Designing a minibinder against anti-sigma F factor

The target is anti-sigma F factor from Bacillota.

Target sequence: MTNKLEIKIAAMLENEGVVRNAVASFVSSYNPTLEEIIDIKTILSEAVSNAIIHGYEFDKTKDVYVKATINDHVLEIIVQDYGKGIENVQEALKNHFSTKKENEKTGIGFTIMRSLSDQFEIQSSLNVGTKLKIIKILQTDAIKAN

Starting binder sequence: MIIDEIKEKLAKIFYKIQRRLFDILDKEFEEAPEEKGLTEEEIAEKLREIEEQLAKRLAIVMGVDIEMDDDKVRVIKIRI

Predicted structure:
């Protein structure tokens, strides 16, 4: 079974919660565990915050695009911004202990998203924007019956 | 009480997720420690800051107020 949800929000932090709740409701028909729902909400919080804070620097005239696709218990989340992008993705991924504060903030969020997902991919270019792709495999109903 | 059972379940999930994230951060530091340029005290302070940030972010996502005492997590209030 395949389903899709597309959301476009203004780059305002108050809209982050709207995205979290919408996607959580969207996946509810697959009976995810409470831990899986919290993982998904956390991933979305970090991904949307990255677009608003680091991509757009709180420019509320800009839009963040979120797409959730679910196919046979495989959830794909894509978060796209057209903001300033990331100069060095590999450095940003590894620099949560860096003395460079900008890279430190970005690295922590990416680490959270990577640790909570089954696959995590970043496509970013300076002055083009950033696209995050997250895969989460939802467990079957048999686990919830415990 | 049913609410106390829910708070305890949420606290357990909070702790499990926070622990998982922190273990990954520790592993990433161990894999590239020479590239950090930090003293042991600076690393310890940075890890405390990251733990605090993770706790704040997770509490918001879960819609709870939490209390931490050493490595014990307790849900004080469910906001939603």
């Amino acid at each position: 079974m395949t389903n899709k949800l597309e959301i476009k929000i203004a780059a305002m932090l108050e809209n982050e919660g709207v995205v979290r709740n919408a996607v959580a409701s969207f996946v509810s028909s697959y009976n995810p565990t409470l831990e899986e729902i919290i993982d998904i909400k956390t991933i979305l919080s970090e991904a949307v915050s990255n677009a608003i804070i680091h991509g757009y620097e709180f420019d509320k005239t800009k839009d963040v695009y979120v797409k959730a696709t679910i196919n046979d218990h495989v959830l794909e989340i894509i978060v796209q911004d057209y903001g300033k992008g990331i100069e060095n993705v590999q450095e940003a991924l590894k620099n949560h202990f860096s003395t460079k504060k900008e890279n430190e903030k970005t690295g922590i969020g990416f680490t959270i998203m990577r640790s909570l997902s089954d696959q995590f991919e970043i496509q970013s270019s300076l002055n083009v924007g950033t696209k995050l792709k997250i895969i989460k495999i939802l467990q079957t109903d048999a686990i919830k019956a415990n | 009480m049913i609410i106390d059972e829910i708070k305890e379940k949420l606290a357990k999930i909070f702790y499990k997720i926070q622990r998982r994230l922190f273990d990954i951060l520790d592993k990433e530091f161990e894999e590239a420690p020479e590239e950090k340029g930090l003293t042991e005290e600076e690393i310890a302070e940075k890890l405390r800051e990251i733990e605090e940030q993770l706790a704040k972010r997770l509490a918001i996502v879960m819609g709870v107020d939490i209390e931490m005492d050493d490595d014990k997590v307790r849900v004080i209030k469910i906001r939603i």

All structures and binding effects described here come from prediction, and none has been measured.

Round 1 tests I13P/L25M/L58M, and the predicted result is a loss of affinity. In the binder's first helix, position 13 trades target Leu34 for Ile38, and position 25 leaves target His96 and Thr111 for Phe97. Met58, in the second helix, sits more fully against target Ile38 and Thr42 than leucine did, but binder Arg20 loses its salt bridge to target Glu35. Proline tends to disrupt helices and is a plausible cause, though it is not tested alone.

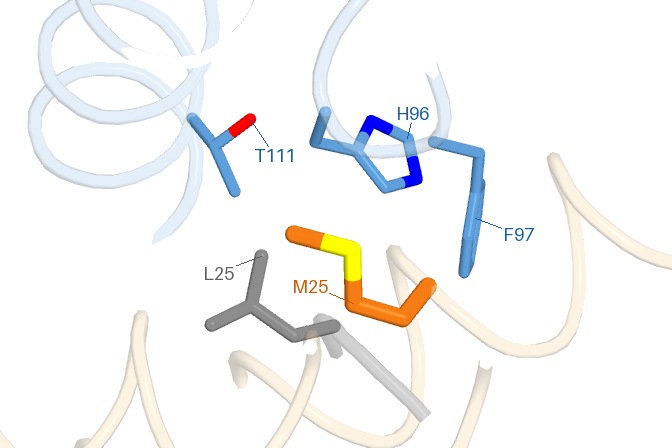
L25M near target His96, Phe97 and Thr111, with the old side chain in gray, the new one in orange and target residues in blue. Each close-up shows one of several predicted models, with close polar atoms joined by dashes; the description keeps to bonds found in a majority of the models.

Round 2 makes I17Q in the first helix, and the predicted effect on affinity is beneficial. Isoleucine lay against target Glu35 and Ile38, whereas glutamine hydrogen-bonds to target Asp39. An amide probably suits this partly acidic surface, enough to outweigh the binder's lost contacts with target His96. This variant becomes the running best.

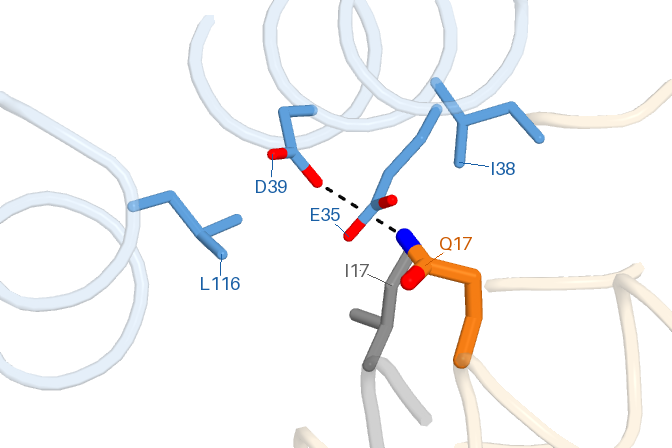
I17Q with target Glu35, Ile38, Asp39 and Leu116.

Round 3 introduces V61N in the second helix, and binding is expected to decrease relative to the running best. Valine rested against target Lys41 and Thr42. Asparagine hydrogen-bonds to target Arg20 and Thr42 and makes a backbone hydrogen bond with Lys41. These bonds may fail to repay the cost of stripping water from the amide, and the mutation is dropped.

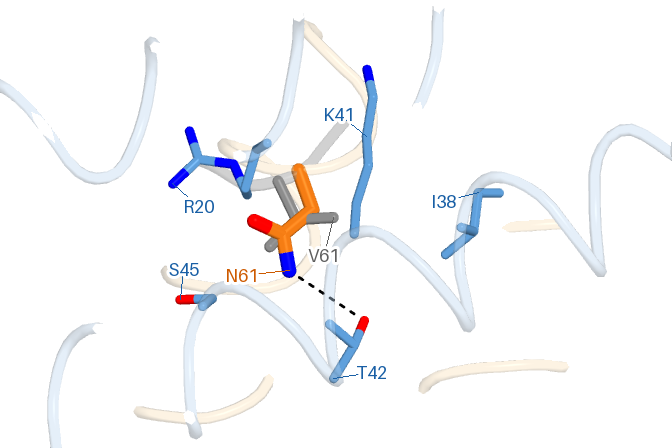
V61N with target Arg20, Lys41 and Thr42.

Round 4 makes I24L/L25Q/R57E, and the binder is predicted to grip far more loosely than the running best. The variant cannot be placed reliably, so only its old contacts offer clues. In the first helix, Ile24 touched target Ser115, and Leu25 covered target Ile108, Thr111 and Ile112, a largely nonpolar patch ill suited to glutamine. In the second, R57E puts a negative charge near target Glu46. Either mismatch could contribute.

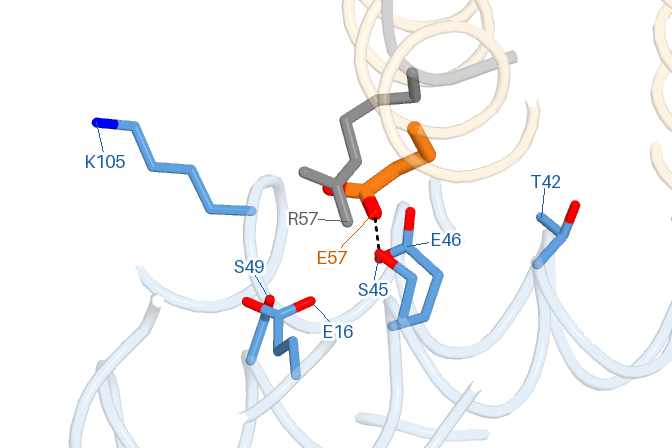
R57E with target Ser45, Glu46 and Lys105.

Round 5 tests M62L, which gives predicted affinity on a par with the running best. Both side chains lie against target Ile38, suggesting that either hydrophobic shape serves at this second-helix position. Elsewhere, hydrogen bonds involving backbone atoms appear, while binder Lys16 loses its salt bridge to target Glu35. Met62 is retained.

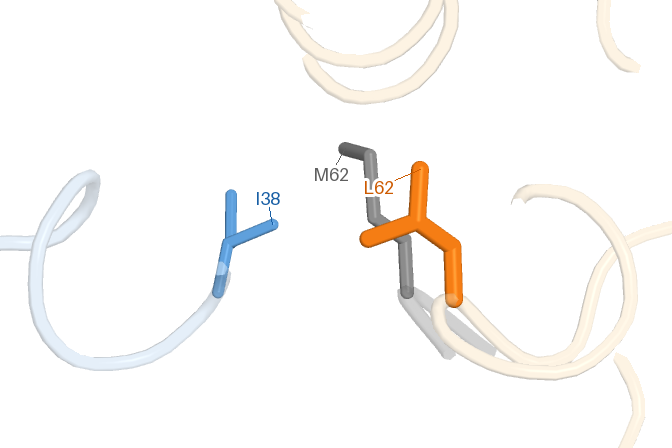
M62L beside target Ile38.

Round 6 combines Q17N/R20Y/I50F, and the predicted effect on affinity is strongly detrimental. No dependable binding mode emerges. In the first helix, asparagine may be too short to keep Gln17's hydrogen bond to target Asp39, and tyrosine cannot replace Arg20's salt bridges to target Glu35 and Asp39. In the second, Phe50 adds bulk where isoleucine met target Phe97. Their separate effects are unknown.

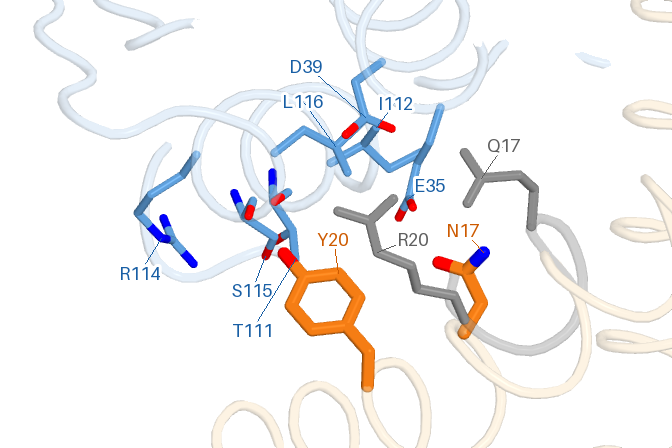
R20Y and Q17N laid onto the earlier design's pose, with target Glu35, Asp39, Ser115 and Leu116.

Round 7 introduces E28M in the first helix, and binding is expected to stay level with the running best. Glutamate touched target Thr111 and formed a salt bridge with target Arg114. Methionine gives up that bridge and nestles against target His96, Ile108 and Thr111, while binder Leu25 loses contact with Ile108 and Thr111. The gains and losses appear to cancel, and Glu28 stays.

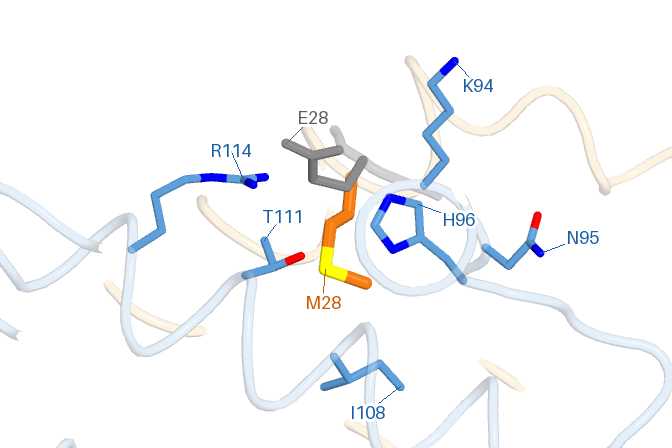
E28M with target His96, Ile108, Thr111 and Arg114.

Round 8 makes R20I/I50S/R57K, and the modelled grip is much looser than that of the running best. The position of the binder becomes uncertain. Ile20 removes the charge that paired with target Glu35 and Asp39, and Ser50 offers little nonpolar surface to target Phe97. Lys57 keeps a positive charge where arginine grazed target Glu46 and Lys105. It looks the mildest change, but the round cannot confirm that.

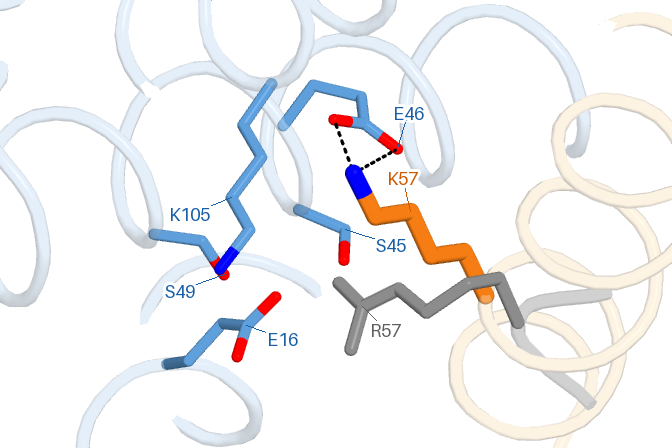
R57K with target Ser45, Glu46 and Lys105.

Round 9 tests L25R/E28Q/I50L, and the prediction is a large loss of affinity. Arg25 finds no lasting partner, abandoning leucine's contacts with target Ile108, Thr111 and Ile112. Gln28 exchanges target Thr111 and Arg114 for Asn95 and Ile108, and position 50 shifts from target Phe97 to Ile108. Putting a charge against the nonpolar patch is the likeliest cause, consistent with the earlier variant carrying Gln25.

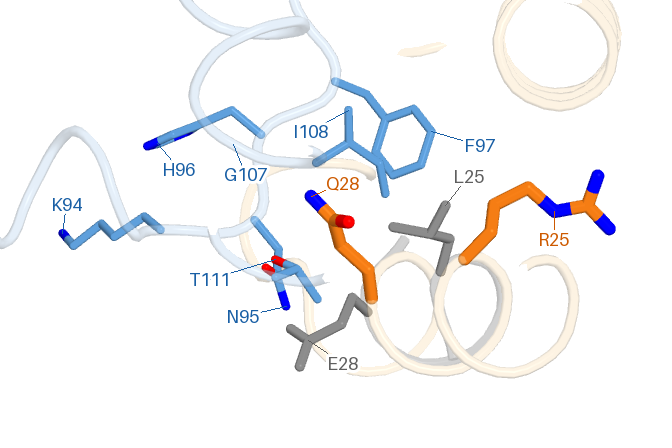
E28Q and L25R with target Asn95, Phe97, Ile108 and Thr111.

Round 10 combines E28Q/F29L/V61A, and the computed effect on affinity is favorable. Gln28 forgoes the salt bridge to target Arg114 but hydrogen-bonds to target Asn95 and Thr111 and touches Phe97. Its first-helix neighbor Leu29 maintains phenylalanine's contact with Phe97. Ala61 keeps target Thr42 and loses Lys41, and positions 60 and 61 both make backbone hydrogen bonds with target Arg20. The smaller side chain may let the second helix approach more closely. The mutations share the credit and are carried forward in the new running best.

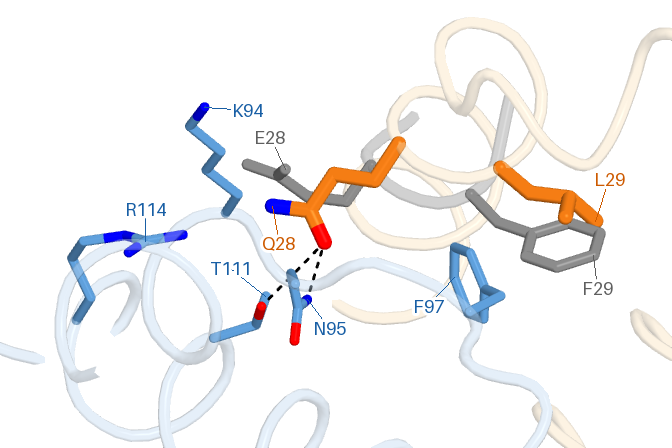
E28Q and F29L with target Asn95, Phe97, Thr111 and Arg114.

Round 11 introduces I13N/F14M/Q17T in the first helix, and binding is expected to increase relative to the running best. Asn13 keeps only target Leu34 among isoleucine's partners, and Met14 brushes target Ile38, where phenylalanine had no consistent contact. Thr17 gives up the hydrogen bond to target Asp39 and fits against Ile38 and Leu116. Binder Arg20 regains salt bridges to target Glu35 and Asp39, perhaps because the shorter threonine leaves it room. The whole set enters the running best.

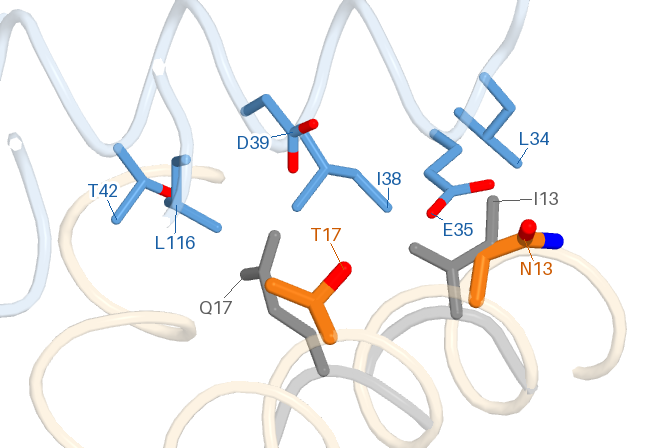
I13N and Q17T with target Leu34, Ile38, Asp39 and Leu116.

Round 12 makes L21I/L38F/I60D, and the binder is predicted to hold the target less tightly than the running best does. Ile21, in the first helix, still meets target Ile112 and Leu116, and Asp60, in the second, keeps the backbone hydrogen bond with target Arg20. Phe38, in the binder's loop, newly reaches target Phe97, while binder Gln28 loses that contact and binder Arg20 nears the like charge of target Lys136. These modest shifts do not clearly explain the result, and the variant is set aside.

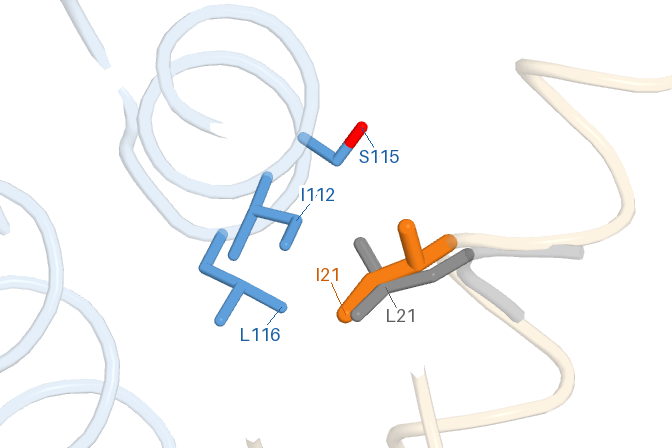
L21I with target Ile112, Ser115 and Leu116.

Round 13 tests R57W alone, giving a large predicted loss of affinity. In the running best, this second-helix arginine forms a salt bridge with target Glu46, hydrogen-bonds to the backbone of target Lys105 and lies along Ile108. With tryptophan, no trustworthy complex is found. A rigid, uncharged ring presumably cannot stand in for a long, flexible side chain with a charged tip.

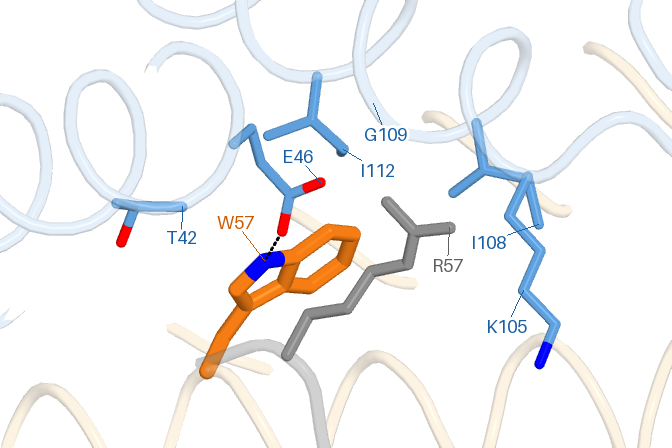
R57W with target Glu46, Lys105 and Ile108.

Round 14 combines N13D/L21F/L25Q, and the expected effect on affinity is severely detrimental. The binder settles in a different orientation. Asp13 leaves target Leu34 for Leu116 and sits near the like charge of target Asp39. Phe21 loses target Ile112 and Leu116 and only skims Thr111, while Gln25 loses Thr111 and finds no stable replacement. Charge repulsion and disruption of the first helix's nonpolar face may both contribute.

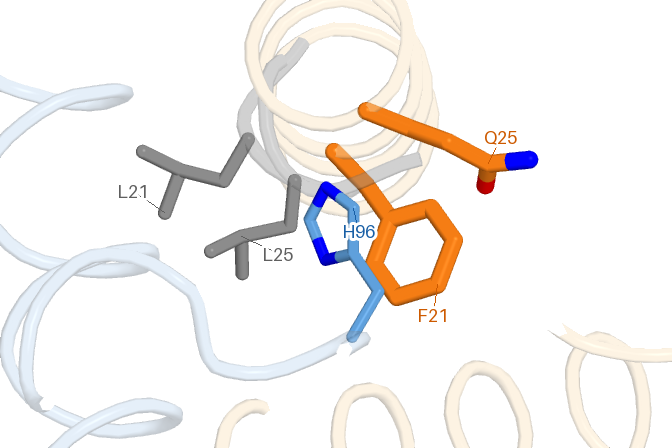
L21F and L25Q, with the old binder laid onto the new pose and target His96 drawn.

Round 15 introduces R20Y/K46R/A61I, and binding is expected to fall far below that of the running best. The variant has no reliable placement. Tyr20 again removes the charge facing target Glu35 and Asp39, and Ile61 may crowd the spot where alanine lies beside target Arg20 and Thr42. Arg46, in the second helix, preserves the charge of a lysine that touched target Phe97 and paired with Glu104, making it a less obvious suspect.

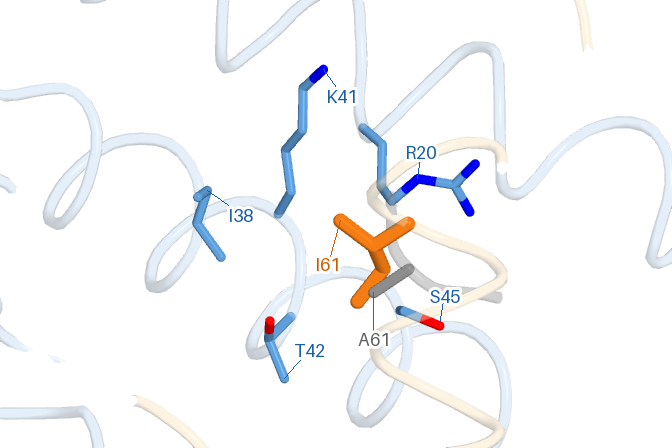
A61I with target Arg20, Lys41 and Thr42.

Round 16 makes I50L, and the binder is predicted to grip about as tightly as the running best. Leucine touches target Phe97 more lightly than isoleucine does, and binder Gln28 slips off that ring, but binder Glu49 no longer sits close to the like charge of target Glu104. Ile50 is kept. This tolerance suggests that I50L was not the main cause of the loss in round 9.

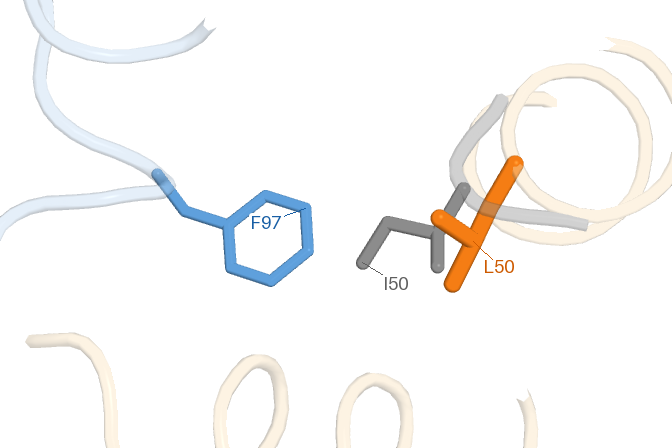
I50L beside target Phe97.

Round 17 tests M1S/I24V/K46I, and the predicted result is a gain in affinity. Neither residue at the binder's N terminus engages the target, and Val24, like isoleucine, only grazes target Thr111 and Ser115. Ile46 surrenders lysine's salt bridge to target Glu104, keeps Phe97 and adds Ser98. Better nonpolar cover of this target loop is a plausible explanation, although K46I is not isolated. The variant becomes the running best.

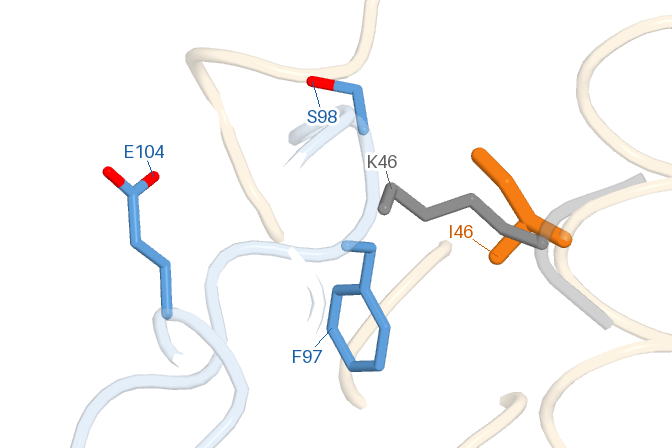
K46I with target Phe97, Ser98 and Glu104.

The round 17 design is the best overall. It carries M1S/I13N/F14M/I17T/I24V/E28Q/F29L/K46I/V61A and is predicted to bind far better than the starting design, with a confidently modelled interface.

Final binder sequence: SIIDEIKEKLAKNMYKTQRRLFDVLDKQLEEAPEEKGLTEEEIAEILREIEEQLAKRLAIAMGVDIEMDDDKVRVIKIRI

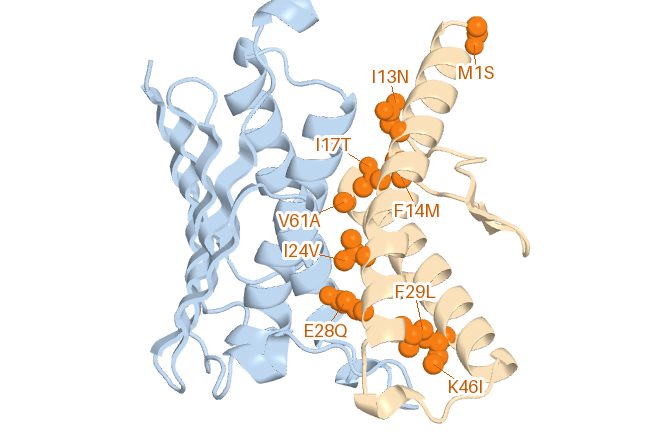
The final complex, with the target in pale blue, the binder in pale orange and side chains that differ from the start as orange spheres.

For this target, the predictions favor a nonpolar binding face with well-placed positive charges. Binder Leu21, Leu25 and Leu54 cover the patch formed by target Thr111, Ile112 and Leu116. Binder Leu25, Leu29, Ile46 and Ile50 surround target Phe97, while Gln28 hydrogen-bonds to nearby Asn95. Binder Leu10, Thr17 and Met62 meet target Ile38. Position 17 does well with glutamine or threonine, and positions 50 and 62 accept leucine.

The favored charges are binder Arg20, facing target Glu35 and Asp39, and binder Arg57, facing target Glu46. Every variant replacing either fares far worse, although only R57W is tested alone. Position 61 appears to suit a small side chain, with the binder's backbone bonding to target Arg20. The predictions argue against tryptophan at 57 and asparagine at 61. On the weaker evidence of combined mutations, they also disfavor polar or charged residues at 25, a bulky ring at 21, and proline or aspartate at 13.